# Interface substitutions in a minibinder against a DUF1249 protein

The target is a DUF1249 domain-containing protein from a Gammaproteobacteria bacterium.

Target sequence: MSLMLADSYIVPECIVQPRSFGGLMALYEGNYIKLNALITRLDQCSGHFMSYTAHDCDLQLIVEERTRYTCLLRLTYLFRVSENTLADPDLCAKVYFDAKMCEVRGWAKHHQHEVLRNLDYRYSGELNYRWSLNMMLSKWLDYLLDMGHAFPARQTR

Starting binder sequence: SMTEEEMEKTIRRQINFFYGGGGNAELSEEDAKKNEELFELLMQLVEKYKMSPEEAVRVSHTIMLQLSREQAFEFVKEELQ

All structures and effects on binding are computational predictions, not measurements.

## Binder helices 1 to 3

The first mutant combines F17D and L65F. In the starting binder, F17 of helix 1 rests against target D142, Y143 and D146, while L65 of helix 3 meets target M136, K139 and W140 and hydrogen-bonds to K139 through its backbone. The predicted effect on binding is severely detrimental. No reliable complex emerges. An aspartate near two target aspartates may be repelled, or phenylalanine may be too bulky at position 65, but the effects cannot be separated.

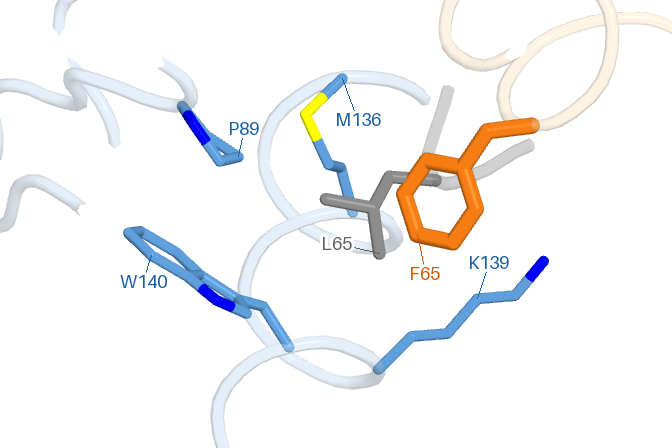
L65F beside target M136, K139 and W140, with the old side chain gray, the new one orange and target residues blue. Each close-up shows one of several predicted models, with close polar atoms joined by dashes; a bond that most other predictions lack is treated as absent in the text.

F17I alone replaces the same ring against target D142, Y143 and D146. This variant shows improved predicted binding and becomes the template, the design on which further mutants are built. Isoleucine keeps those neighbors as the pose shifts. Binder R13 gains a salt bridge to target D146, binder F75 reaches target Y123, and binder Q66 moves from target L119 to L127. The benefit may come from this resettling.

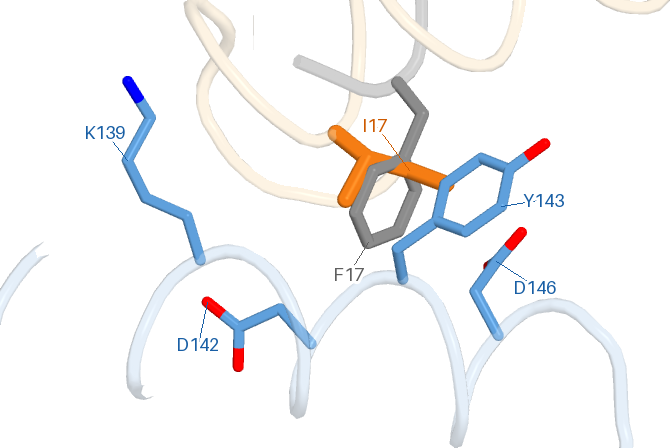
F17I beside target D142, Y143 and D146.

R58V replaces a helix 3 arginine that lies against target F79. In its presence, modelled binding appears diminished. Valine still meets F79, but binder Q66 and F75 lose target L127 and Y123, respectively. The long arginine may help set the pose on which those contacts depend.

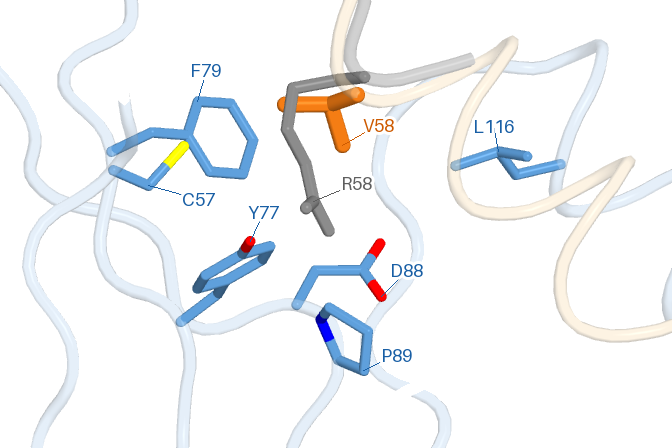
R58V among target Y77, F79, D88 and L116.

The next mutant pairs R13K with Y49H. Binder R13 touches target M147 and engages target D146 through a salt bridge and a hydrogen bond to its backbone; Y49 of helix 2 covers target H113, E114 and V115. If the binder takes on both substitutions, its engagement is predicted to be impaired. Lysine retains only M147, and the smaller histidine ring no longer reaches E114. Either loss could contribute.

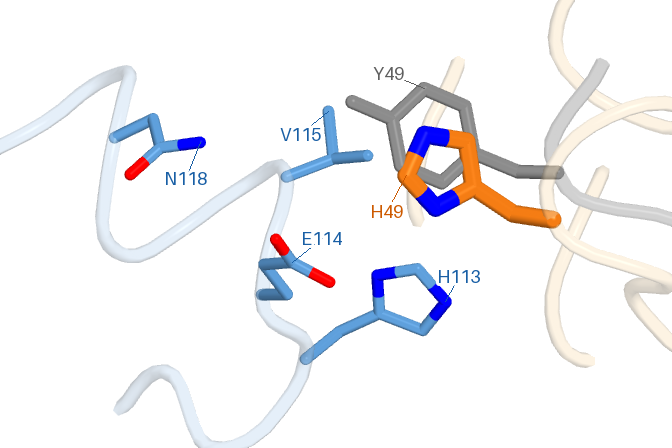
Y49H beside target H113, E114 and V115.

Q14W and R58H replace residues that touch target Y143 and F79, respectively. All told, this variant is predicted to bind far more weakly. The binder shifts, bringing the tryptophan to target W140 and the histidine to target D88. Binder R13 loses its salt bridge to target D146, and binder I17 also leaves that residue. The new rings may fit the template's pose poorly, though neither is tested alone.

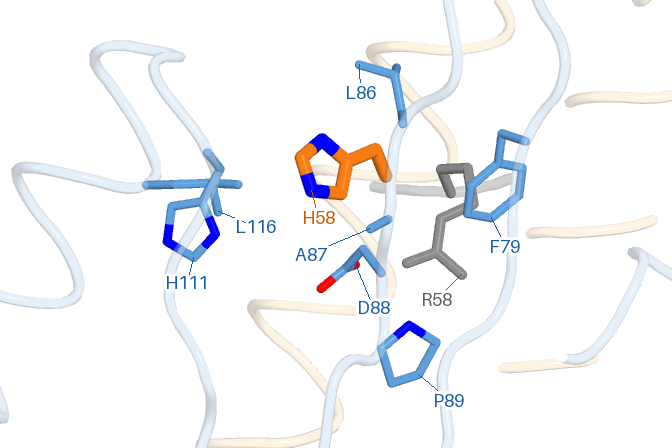
R58H among target F79, L86, D88 and H111.

## Binder helix 4 and its partners

F75E replaces a helix 4 ring that sits among target V115, N118, L119, R122 and Y123. In this variant, the computed association is much weaker than in the template. Glutamate keeps only L119 and R122, forming a salt bridge with the latter while binder E79 loses its own. The mutant thus seems to surrender broad nonpolar packing merely to exchange one ion pair for another.

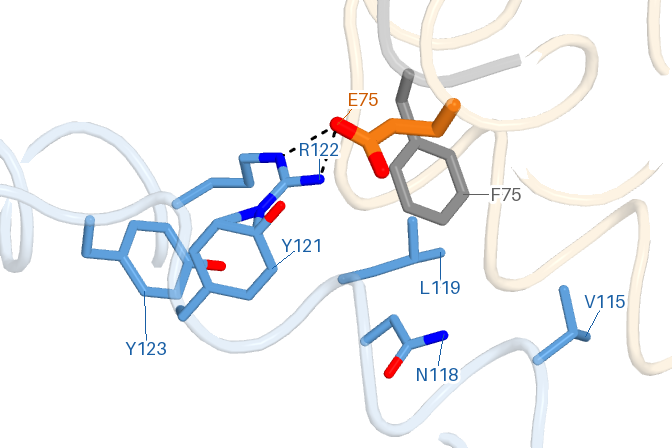
F75E among target V115, L119, R122 and Y123.

F18I is combined with E79S. Binder F18, on helix 1, leans on target K139 and Y143, and binder E79 has a hydrogen bond to target N118 and a salt bridge to target R122. The predicted effect on binding is detrimental. Isoleucine loses Y143, and serine gives up both polar interactions and only grazes target V115. Both replacements may be too short to do their predecessors' work.

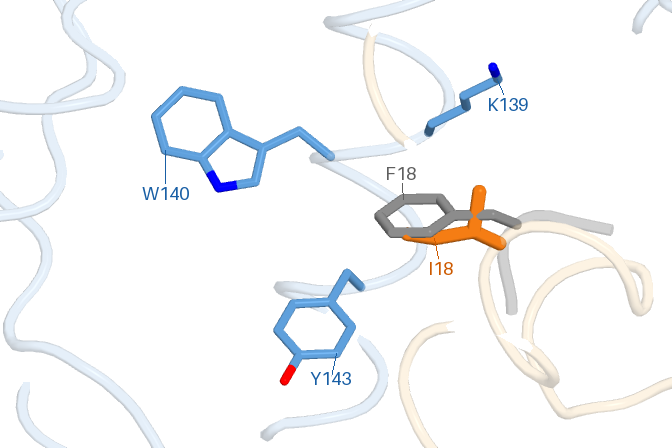
F18I beside target K139, W140 and Y143.

Q71R and F75V both fall on helix 4, where Q71 brushes target Y123 and E126 and F75 covers the patch around target L119. With the pair present, modelled binding appears greatly diminished. The arginine stays peripheral, whereas valine reaches only L119, and binder E79 loses its salt bridge to target R122. Removal of the ring is the likelier cause, suggesting that size matters here as well as hydrophobicity.

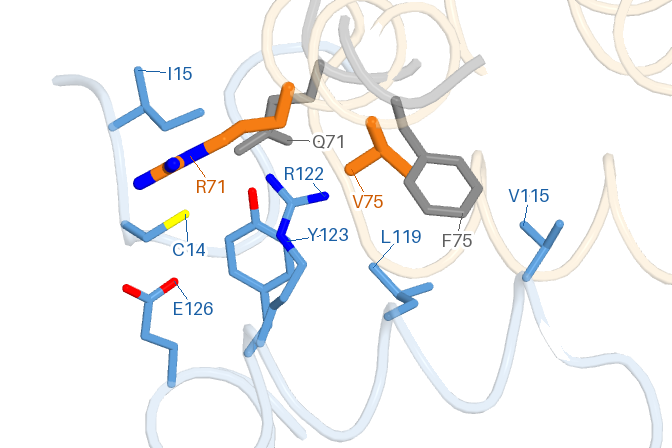
F75V and Q71R with target V115, L119, Y123 and E126.

F75D and E79W replace that same ring and the glutamate that engages target N118 and R122. If the binder adopts both, its engagement is expected to be impaired. In a shifted pose, aspartate scarcely reaches target L119, tryptophan settles on target V115, and binder V59, Q66 and L67 each lose contacts. The tryptophan might partly replace the missing nonpolar surface, since the penalty is milder than for F75E.

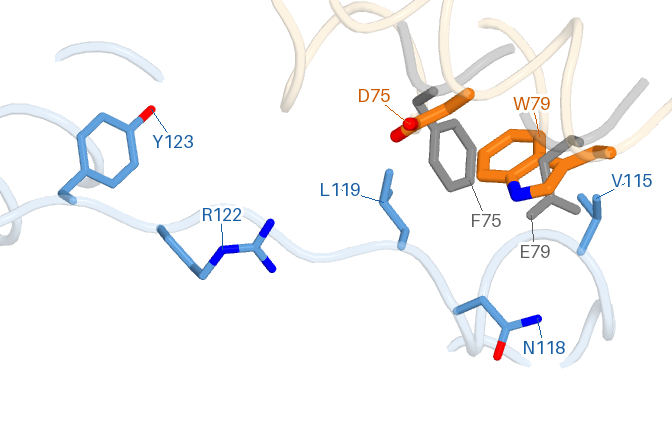
F75D and E79W with target V115, N118, L119 and R122.

## The binder loop at position 51 and the surrounding helices

M51Q, E55A and Q71K are introduced together. Binder M51 rests on target H113, binder E55 only skims it, and binder Q71 lightly touches target Y123 and E126. All told, the variant is predicted to bind more strongly, and all three substitutions enter the template. Glutamine still rests on H113, and the alanine and lysine remain marginal. These nearly unchanged contacts do not explain the gain.

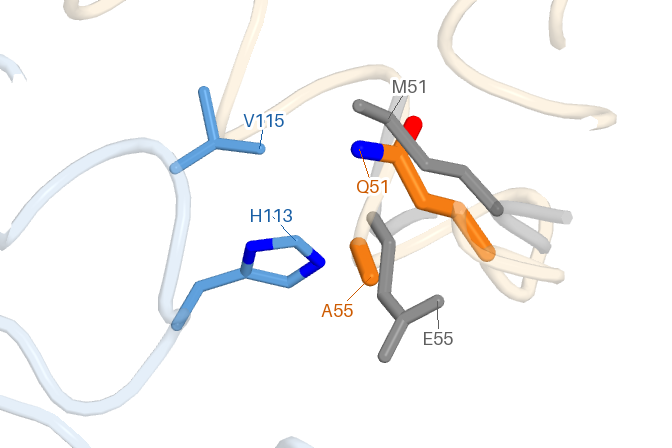
M51Q and E55A beside target H113 and V115.

L65F is next paired with F75Y. Binder L65 now nestles among target W107, M136, K139 and W140, and binder F75 still covers the patch around target L119. In this variant, the predicted association is far weaker than in the template. The binder cannot be placed with confidence. Both mutants carrying L65F behave this way, which suggests crowding at position 65, although a contribution from the tyrosine is not excluded.

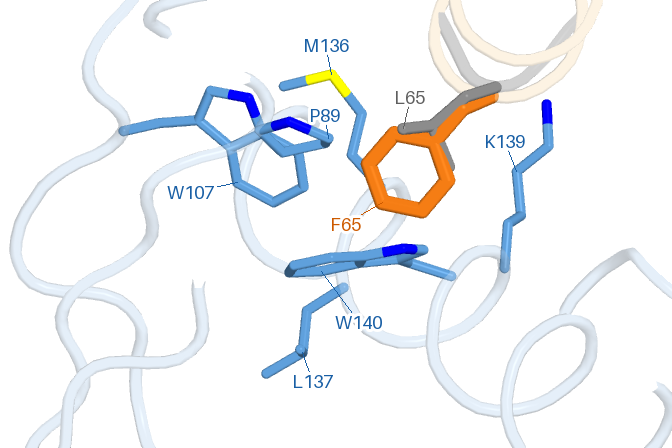
L65F, laid onto the template's pose, among target W107, M136, K139 and W140.

Q14M and I17F alter helix 1, where Q14 touches target Y143 and I17 touches target Y143 and D146. Their predicted effect on binding is favorable, and both are carried forward. Methionine stays on Y143, and the restored ring adds target D142. Binder R13 trades its bonds with D146 for a hydrogen bond to the backbone of target H55, and binder E54 reaches target F79. Because isoleucine was preferred earlier, either the less polar methionine supplies the gain or the preference at position 17 depends on its surroundings.

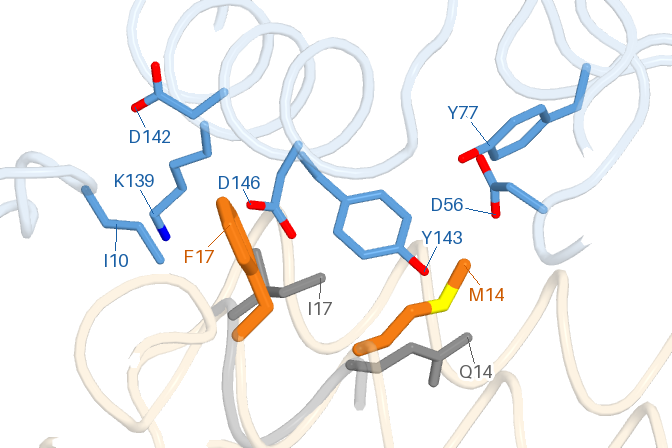
I17F and Q14M with target Y77, D142, Y143 and D146.

Q51M reverts the loop glutamine, which in the current template both touches and hydrogen-bonds to target H113. The variant shows reduced predicted binding. Methionine keeps the contact without the hydrogen bond, and binder H61 also loses its hydrogen bond to target W140. This isolated change supports a role for glutamine, plausibly through its amide.

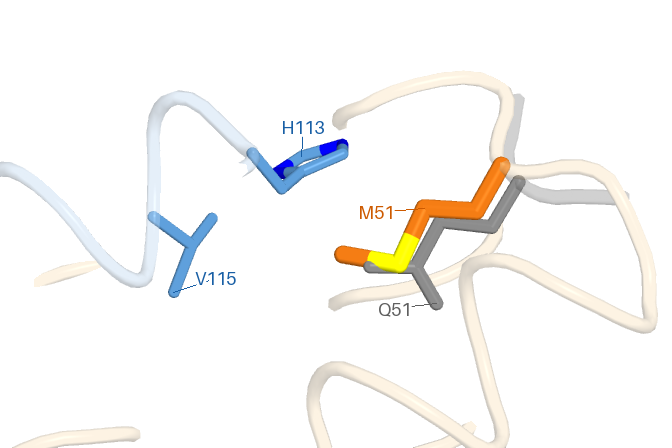
Q51M beside target H113 and V115.

## Binder helix 3 and its neighbors

E26F is combined with R58G. Binder E26 lies in a loop with no persistent target contact, whereas binder R58 now runs along target F79 and L86 and forms a salt bridge with target D88. With both substitutions present, modelled binding appears sharply diminished. Position 26 remains uninvolved, glycine hardly reaches F79, and binder V57 loses F79 as well. The missing arginine is the probable cause, perhaps compounded by glycine's tendency to loosen helices.

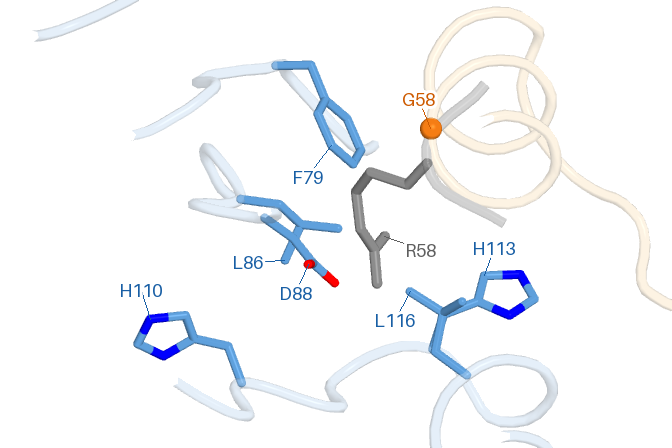
R58G beside target F79, L86 and D88.

L67E replaces a leucine in the loop after helix 3 that lies against target L119 and Y123. If the binder takes on this substitution, its engagement is predicted to be severely impaired. The pose changes, the glutamate pairs with target R19, and binder L45 and Y49 lose target V115 and H113, respectively. The leucine's largely nonpolar site probably cannot accommodate a charge, and the new salt bridge does not appear to compensate.

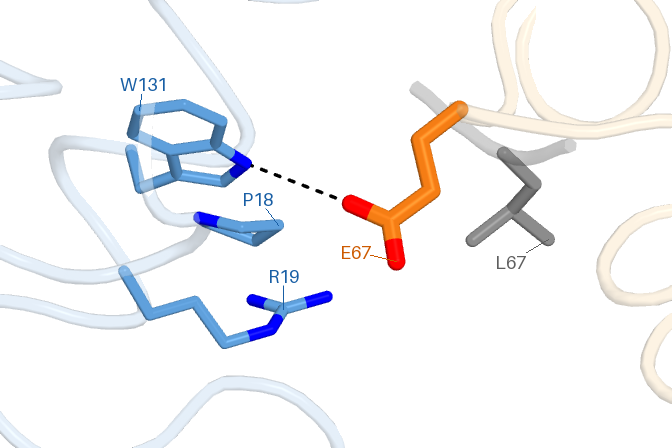
L67E, with the old binder laid onto the new pose, near target P18, R19 and W131.

R58A alone shortens the side chain that meets target F79, L86 and D88. All told, this variant is computed to bind much more weakly. Alanine retains only F79, and the binder shifts, its R13 returning from target H55 to D146. Since alanine suits helices well, the penalty more likely reflects the loss of arginine's reach and charge, consistent with the valine, histidine and glycine mutants.

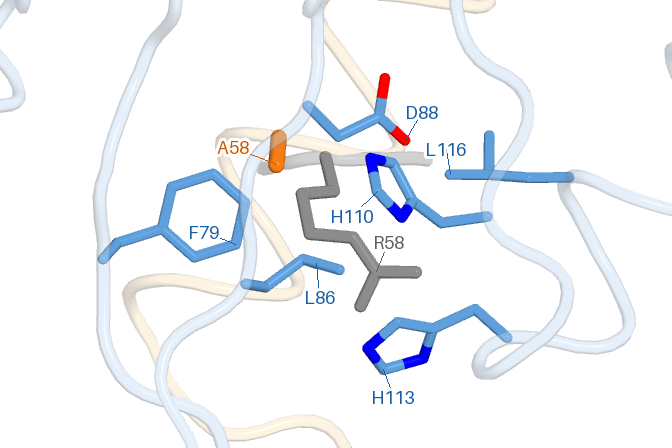
R58A beside target F79, L86 and D88.

M14I, F17I and E54V are made together. Binder M14 touches target Y143, binder F17 spans target D142, Y143 and D146, and binder E54 rests on target F79. In this variant, the predicted association is far weaker than in the template. The pose shifts: both isoleucines keep Y143, but position 17 loses D142 and the valine finds no lasting partner. F17I was favorable in an earlier template, so the other substitutions, or two β-branched residues a helical turn apart, may be responsible.

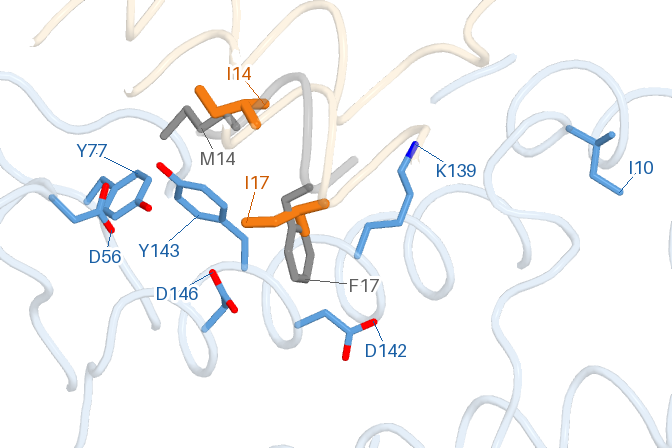
F17I and M14I with target Y77, D142, Y143 and D146.

Y49F is paired with A55D. Binder Y49 covers target H113, E114 and V115, while binder A55 only grazes H113. The predicted effect on binding is favorable, and both substitutions are retained. Phenylalanine keeps the tyrosine's partners, aspartate meets H113 more fully, and binder M14 gains target Y77, although binder F75 loses its contact and E79 its salt bridge with target R122. The hydroxyl seems dispensable and a carboxylate may suit the histidine, but neither substitution can be credited alone.

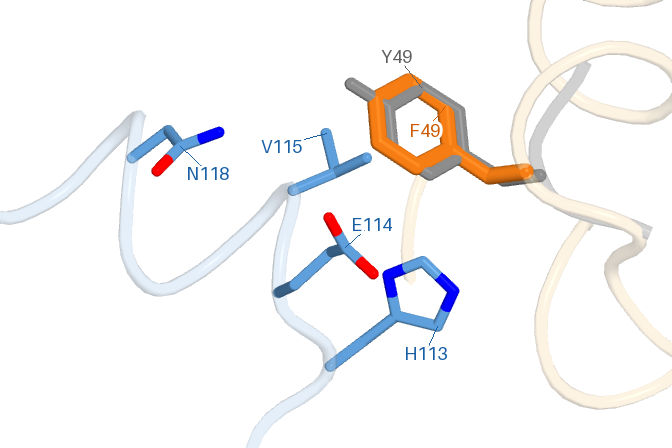
Y49F beside target H113, E114 and V115.

## The whole interface

The best design carries Q14M, Y49F, M51Q, E55D and Q71K. It is predicted to bind far better than the starting binder, and its interface is modelled with confidence.

Final binder sequence: SMTEEEMEKTIRRMINFFYGGGGNAELSEEDAKKNEELFELLMQLVEKFKQSPEDAVRVSHTIMLQLSREKAFEFVKEELQ

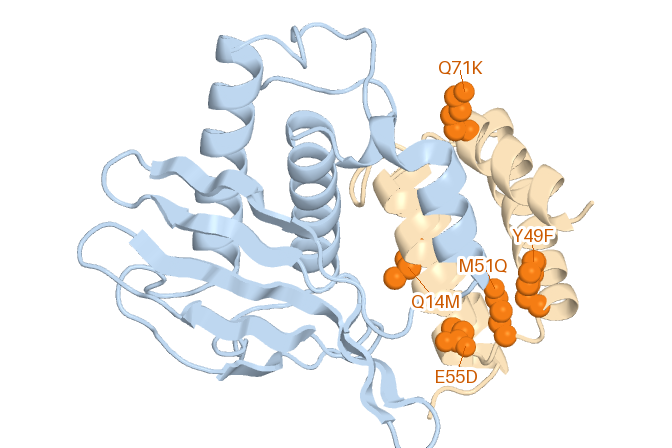
The final complex, with the target pale blue, the binder pale orange and side chains that differ from the start as orange spheres.

The predictions favor a binder with well-fitted nonpolar side chains at the main contact sites: leucine at 65 against target M136, K139 and W140, leucine at 67 against target L119 and Y123, and phenylalanine at 75 across target V115, L119 and Y123. At 58 they favor arginine, which can both lie along target F79 and pair with target D88, over every replacement tried.

Around target Y143, the preferred binder combination is M14, F17 and F18, with R13 nearby to hydrogen-bond to the target backbone; the choice at 17 may depend on context. Around target H113, it is a phenyl ring at 49, an amide at 51 and a carboxylate at 55, of which only the amide is tested in isolation. Binder E78 and E79 add polar contacts with target R122 and N118, respectively.

The predictions disfavor acidic residues at binder positions 67 and 75 and shorter side chains at 58. Evidence from combined substitutions also argues against phenylalanine at 65, aspartate at 17 and valine at 75. A new salt bridge at this interface is not expected to repay the loss of a well-packed hydrophobic side chain.